# A helical minibinder against a Methylobacterium PilZ domain protein

The binder covers a patch of beta strands and neighboring loops on a PilZ domain-containing protein from Methylobacterium. Small alanines lie among larger aromatic and aliphatic side chains there, along with a histidine, an arginine and glutamates. The binder, 67 residues long, lays two helices across this surface.

Target sequence: MDEKRFSGRTDCFSAAHIVVEDTGRRLRCLVWNMSDTGALLEAGEDDAVPEAFTLLTAIDQTSRRCAVVRRTGARFGVVFVEG

Starting binder sequence: NKRERKIRKTLRTIKRIEELSKKEIKKIERIISKDKKKYQKVLAEHKEIVSFFMKQNQRRLQKLKAQ

Structure prediction before any mutation:
């Protein structure tokens, strides 16, 4: 029942920042892929990524609220929680 | 062996980041070529972040080769 391989999904490699809202700290981030509903992200090995944060992508200057749904090493899957 | 597989995976990641970054830089040029100040800011941000992850992977590669 895997009907969407992210049907609106592109091969989205992009640079971004994770904004930790408690501190305002910006963590460097790669976006390995993105869809309408979520993304696969990677942060630095030594960075602590909170369970919820704002993602700022460099190219289009958009922000999205994210919630972490899985973690594997420095990579993690998020869903967008825009309301 | 396991160490050799990790080295190959790290090398592939380095090459993939390089390839994808080149494509994204061309995309940045197309999308914001009309606003030189904005283009320079976005390009600088992209390059800084990619450089960070490239350095991280190069360090990982060197540690694996030294094992």
């Amino acid at each position: 029942m895997d009907e969407k391989r992210f049907s609106g999904r592109t091969d989205c490699f992009s640079a971004a920042h994770i904004v930790v809202e408690d501190t305002g700290r910006r963590l460097r981030c790669l976006v390995w892929n993105m869809s309408d509903t979520g993304a696969l992200l990677e942060a630095g090995e030594d960075d602590a990524v909170p369970e919820a944060f704002t993602l700022l992508t460099a190219i289009d200057q958009t922000s999205r609220r994210c919630a972490v749904v899985r973690r594997t090493g420095a990579r993690f899957g998020v869903v967008f929680v825009e309301g | 062996n396991k160490r050799e597989r990790k080295i190959r995976k790290t090398l592939r990641t380095i090459k993939r980041i390089e390839e994808l970054s080149k494509k994204e830089i061309k995309k940045i040029e197309r999308i914001i070529s009309k606003d030189k100040k904005k283009y320079q800011k976005v390009l600088a941000e992209h390059k800084e972040i990619v450089s960070f992850f490239m350095k991280q992977n190069q360090r990982r590669l060197q540690k694996l080769k030294a094992q």

All structures and binding effects described here are computed predictions, and none is measured. Each variant is built on the current lead, the best design so far, and compared with it.

## Along the two helices

What does V42I/H46N, a pair of mutations in helix 2, do to the starting design?

Predicted binding is reduced. Binder V42 originally rests against target I59, while binder H46 only grazes target F13 and A15. The variant adds bulk at one site and puts a small amide at the other. It has no reliably modelled pose, and the comparison cannot separate the two mutations.

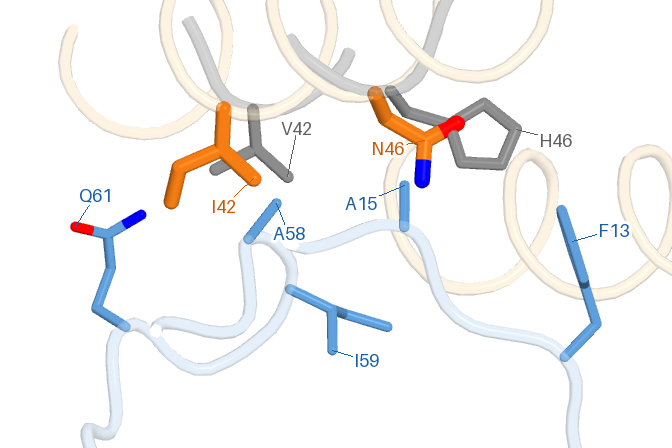
V42I/H46N near target F13, A15 and I59, with old side chains in gray, new ones in orange and target residues in blue. The close-ups each come from a single predicted structure, whose polar contacts are dashed; the text goes by what most predictions agree on, which may be fewer bonds.

How does S21L, in helix 1, fare?

The variant is less likely to bind, by the model. Binder S21 just brushes target F13, and with leucine the complex cannot be placed with confidence. The larger side chain may lack room, but the contacts do not establish this.

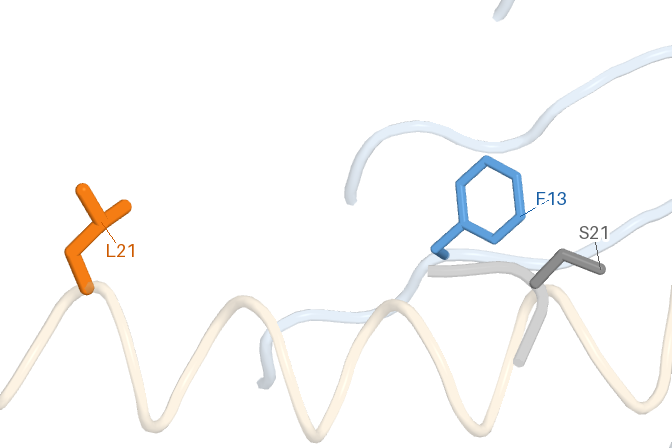
S21L beside target F13, with the variant laid onto the earlier design's pose.

What follows from I49N, in the middle of helix 2?

Predicted binding is greatly reduced. Binder I49 sits against target A15, A16, H17 and R28, and no dependable pose emerges with asparagine. A short polar amide is probably a poor replacement for the branched hydrocarbon covering these strands.

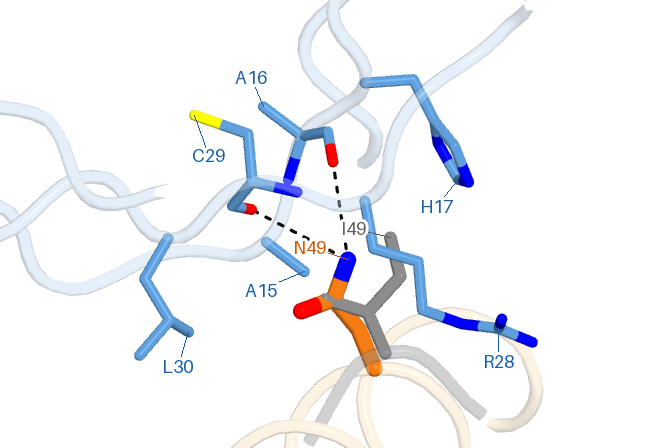
I49N with target A15, A16, H17, R28, C29 and L30.

What is the effect of R60L, toward the end of helix 2?

The model makes this variant less likely to bind. Binder R60 has only marginal contact with target E45, and the leucine variant's placement is uncertain. Losing a positive charge near that glutamate could matter even without close packing.

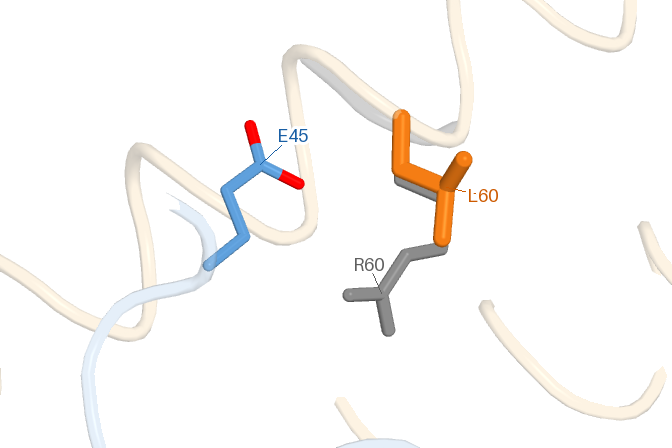
R60L next to target E45.

How does a longer amide, I49Q, compare with the starting isoleucine?

It is far less likely to bind, by the model, so the starting design remains the current lead. No trustworthy arrangement replaces the isoleucine's contacts with target A15, A16, H17 and R28. Extra reach apparently does not make up for a polar tip and a different shape.

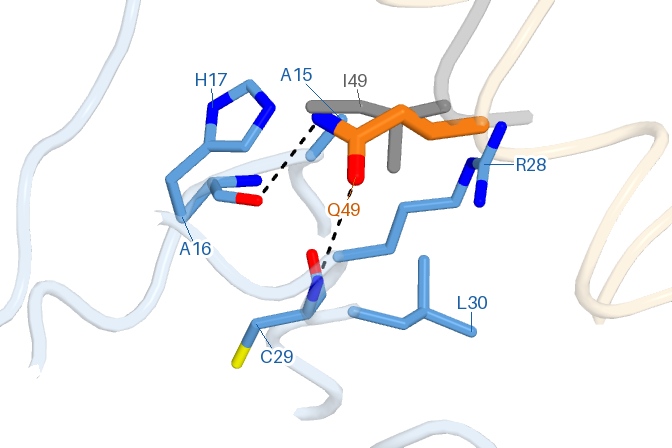
I49Q amid target A15, A16, H17 and R28.

## Target W32, the central strands and the I59 loop

What happens with R16K, which exchanges one positive side chain for another in helix 1?

Predicted binding is improved, and this variant becomes the current lead. Binder R16 has no persistent partner on the target, whereas K16 lies against target W32. Lysine's flexible hydrocarbon stem can rest on an indole ring, a plausible source of the gain.

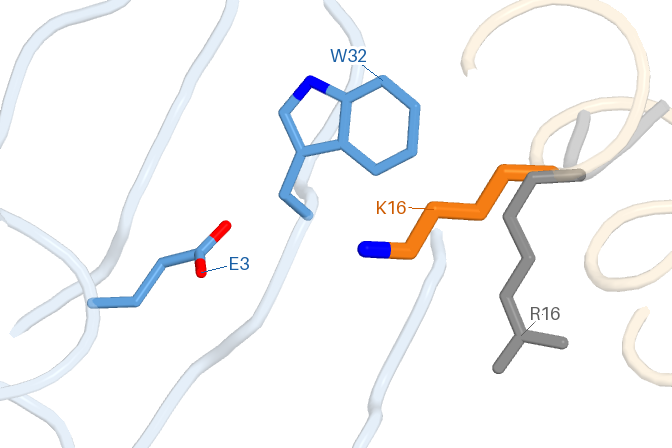
R16K with target E3 and W32.

On this background, what does I49T do?

It sharply reduces predicted binding and leaves the pose unresolved. Threonine branches like isoleucine, but it is shorter and brings a hydroxyl to the site facing target A15, A16, H17 and R28. Together with the amides, it suggests that this position needs nonpolar bulk.

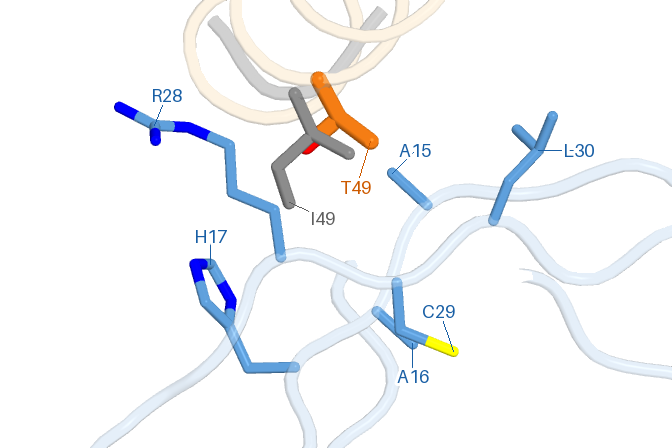
I49T facing target A15, A16, H17 and R28.

What does V42I do without an accompanying mutation?

The variant is much less likely to bind, by the model. In the current lead, binder V42 only skims target A58, I59 and Q61, and isoleucine gives no convincing pose. Such light contacts do not explain so large a loss, though crowding is possible. V42I is thus unfavorable alone, but the earlier pair had a different background, so the effect of H46N stays unknown.

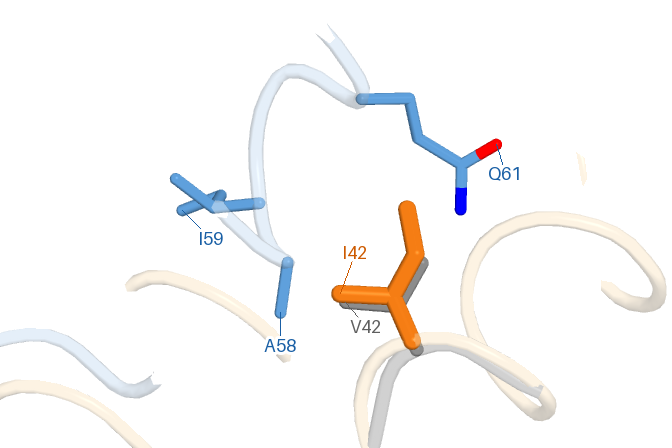
V42I near target A58, I59 and Q61.

How do the adjacent helix 2 mutations E45T/H46F turn out?

They improve predicted binding, and both join R16K in the current lead. Binder E45 contacts target H17 and A58, with a hydrogen bond to the histidine and a salt bridge to target R26. T45 keeps only a faint touch on target H17 and A58. Meanwhile binder H46, here resting on target A15, gives way to a phenylalanine spanning target F13, S14 and A15.

Elsewhere, binder K27 loses target I59 and binder I49 loses target A16. Broader aromatic packing may outweigh these losses, but neither mutation is tested alone, so the credit belongs to the pair.

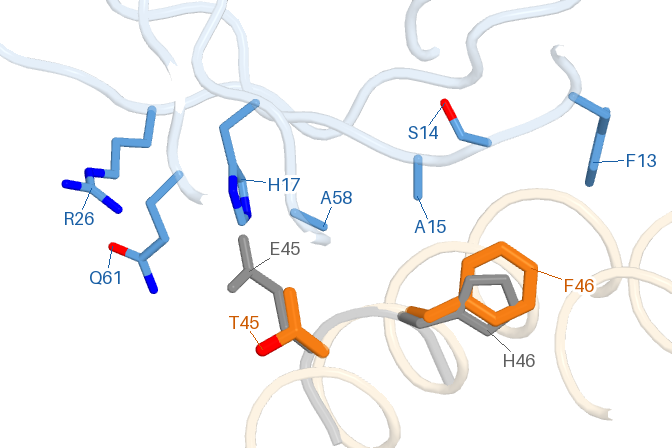
E45T/H46F with target F13, S14, A15, H17, R26 and A58.

What comes of I32F, in helix 1?

This variant is more likely to bind, by the model, and I32F is carried into the current lead. Binder I32 makes no lasting contact, while the longer F32 reaches target I59. Contacts also return between binder K27 and target I59, and between binder I49 and target A16. The ring probably helps bury the hydrophobic loop residue.

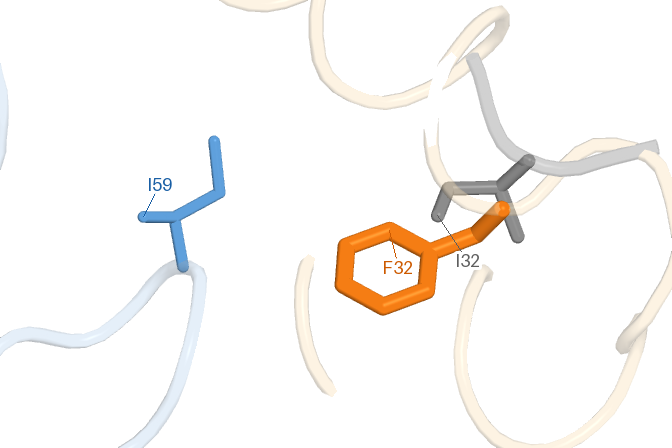
I32F beside target I59.

One helical turn away, what does I28L do?

Predicted binding is essentially unchanged, and the current lead keeps I28. Either side chain rests on target I59, suggesting that nonpolar character matters more here than branching. Binder K27 and I49 lose their respective contacts with target I59 and A16 at no evident cost.

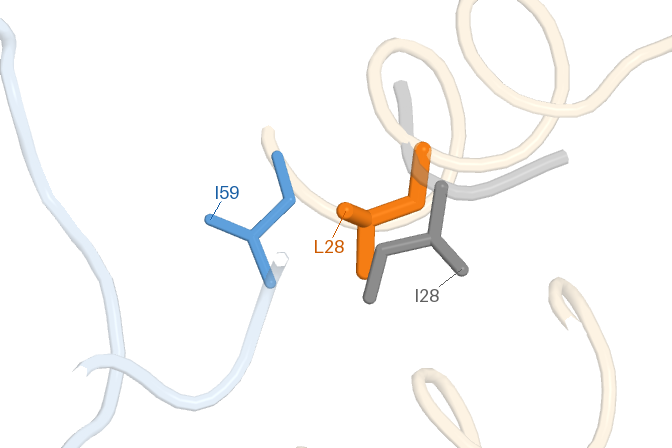
I28L next to target I59.

## Around target R28, L30 and the flanking loops

What is the result of F52Q, in helix 2?

Predicted binding is reduced, so F52 stays. Its ring lies against target R28 and G44. Glutamine still touches that arginine and adds a hydrogen bond to it, but loses the glycine. Elsewhere, binder T13 gains a hydrogen bond to target R75, while binder K27 and I49 part from target I59 and A16. The new polar bonds seem not to repay the lost packing.

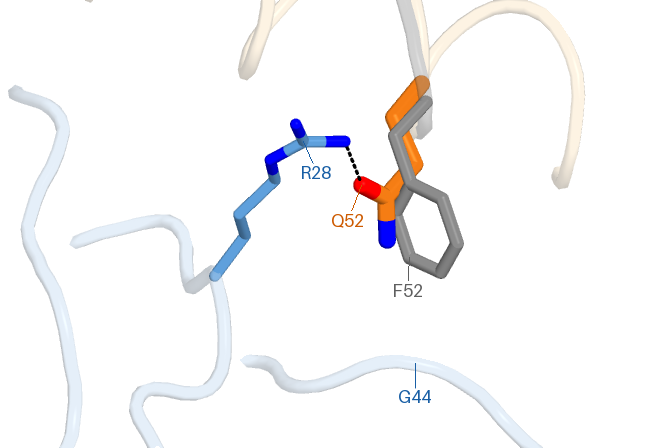
F52Q with target R28 and G44.

How does K27M, which removes a charge from helix 1, compare?

It is about as likely to bind, by the model, and is not kept. Binder K27 leans on target I59, whereas methionine finds no steady partner. Binder F53 also picks up target G44. The lysine's contact appears dispensable, perhaps because other binder residues cover the same isoleucine.

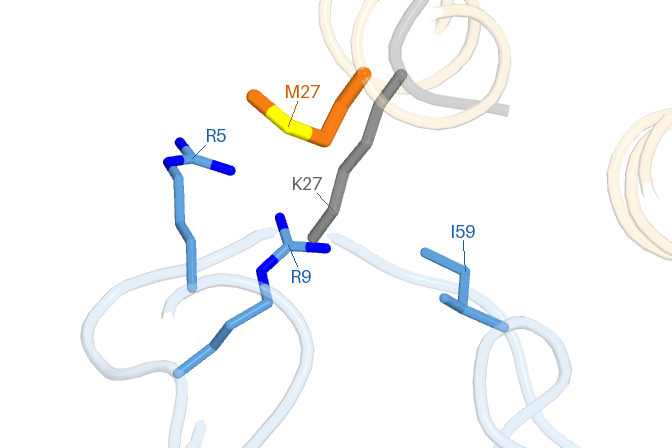
K27M with target R5, R9 and I59.

What do the helix 2 mutations E48L/F53R do together?

They greatly reduce predicted binding, and neither is retained. Binder L48 still touches target R28 but cannot form the glutamate's salt bridge. Binder F53 spreads over target R28, C29, L30, E42 and A43, while R53 packs only against target L30 and E42 and hydrogen-bonds to the backbone of target A43.

Binder I17, I49 and F52 lose target L30, A16 and G44, respectively, although binder E24 gains target S14 and binder I49 gains target L30. The lost salt bridge, the missing ring and a new positive charge near target R28 could all contribute, in unknown shares.

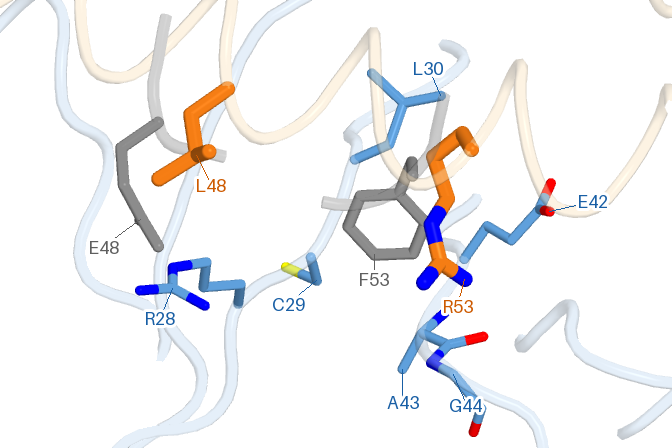
E48L/F53R with target R28, C29, L30, E42, A43 and G44.

What does shortening a helix 1 side chain with I17V do?

Predicted binding stays about level, and the current lead retains I17. Isoleucine touches target L30 and W32, while valine reaches only the tryptophan. New contacts from binder E24 to target S14 and from binder F53 to target G44 may offset the loss.

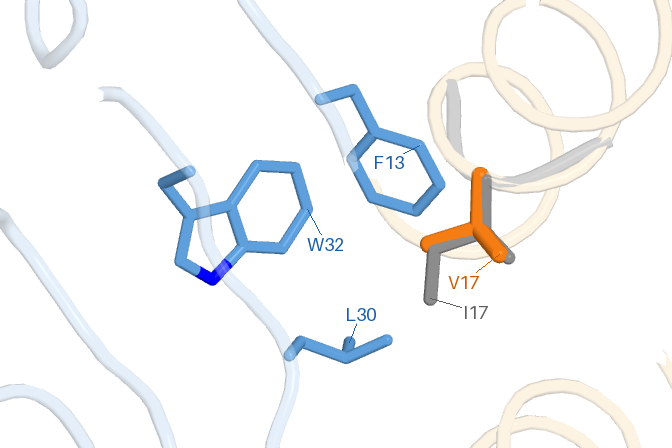
I17V near target F13, L30 and W32.

How does I49Q fare on the current lead, with its altered neighbors?

It is less likely to bind, by the model, though the penalty is milder than on the starting design. Glutamine keeps the isoleucine's contacts with target A15 and R28, and trades packing against target A16 for a hydrogen bond to its backbone. Binder T13 and Q56 gain hydrogen bonds to target R75 and E42, and binder E24 meets target S14, but binder V42 leaves target I59. Even with a bonding partner, the amide seems to suit this site less well than a hydrocarbon.

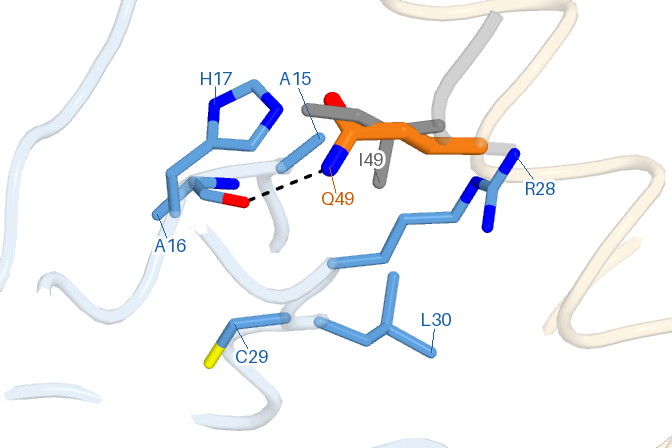
I49Q with target A15, A16, H17, R28, C29 and L30.

## The interface as a whole

The best design carries R16K/I32F/E45T/H46F. By the model, it is far more likely to bind than the starting design, and its interface is predicted with confidence.

Final binder sequence: NKRERKIRKTLRTIKKIEELSKKEIKKIERIFSKDKKKYQKVLATFKEIVSFFMKQNQRRLQKLKAQ

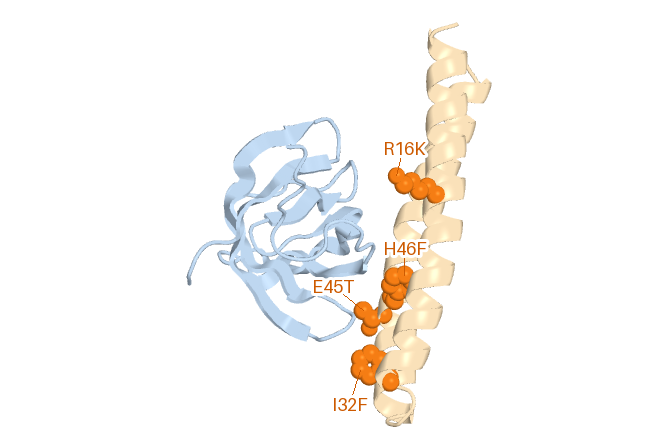
The final complex, with the target in pale blue, the binder in pale orange and side chains that differ from the start as orange spheres.

The predictions favor a nonpolar face on helix 2. Binder I49 covers target A15, A16 and R28, and binder F52 lies on target R28 and G44. They also favor binder F46 over target F13, S14 and A15, accompanied by T45, and binder F53 across the strands with E48 bridging to target R28, although each of those preferences rests on paired mutations. Near target E45, binder Q56 hydrogen-bonds to the backbone and binder R60 supplies a complementary charge.

On helix 1, the predictions favor lysine at 16 against target W32 and phenylalanine at 32 against target I59, while tolerating valine at 17, methionine at 27 and leucine at 28. They disfavor polar replacements at binder positions 49 and 52, leucine at 21 or 60, isoleucine at 42, and giving up the salt bridge at 48 together with the ring at 53.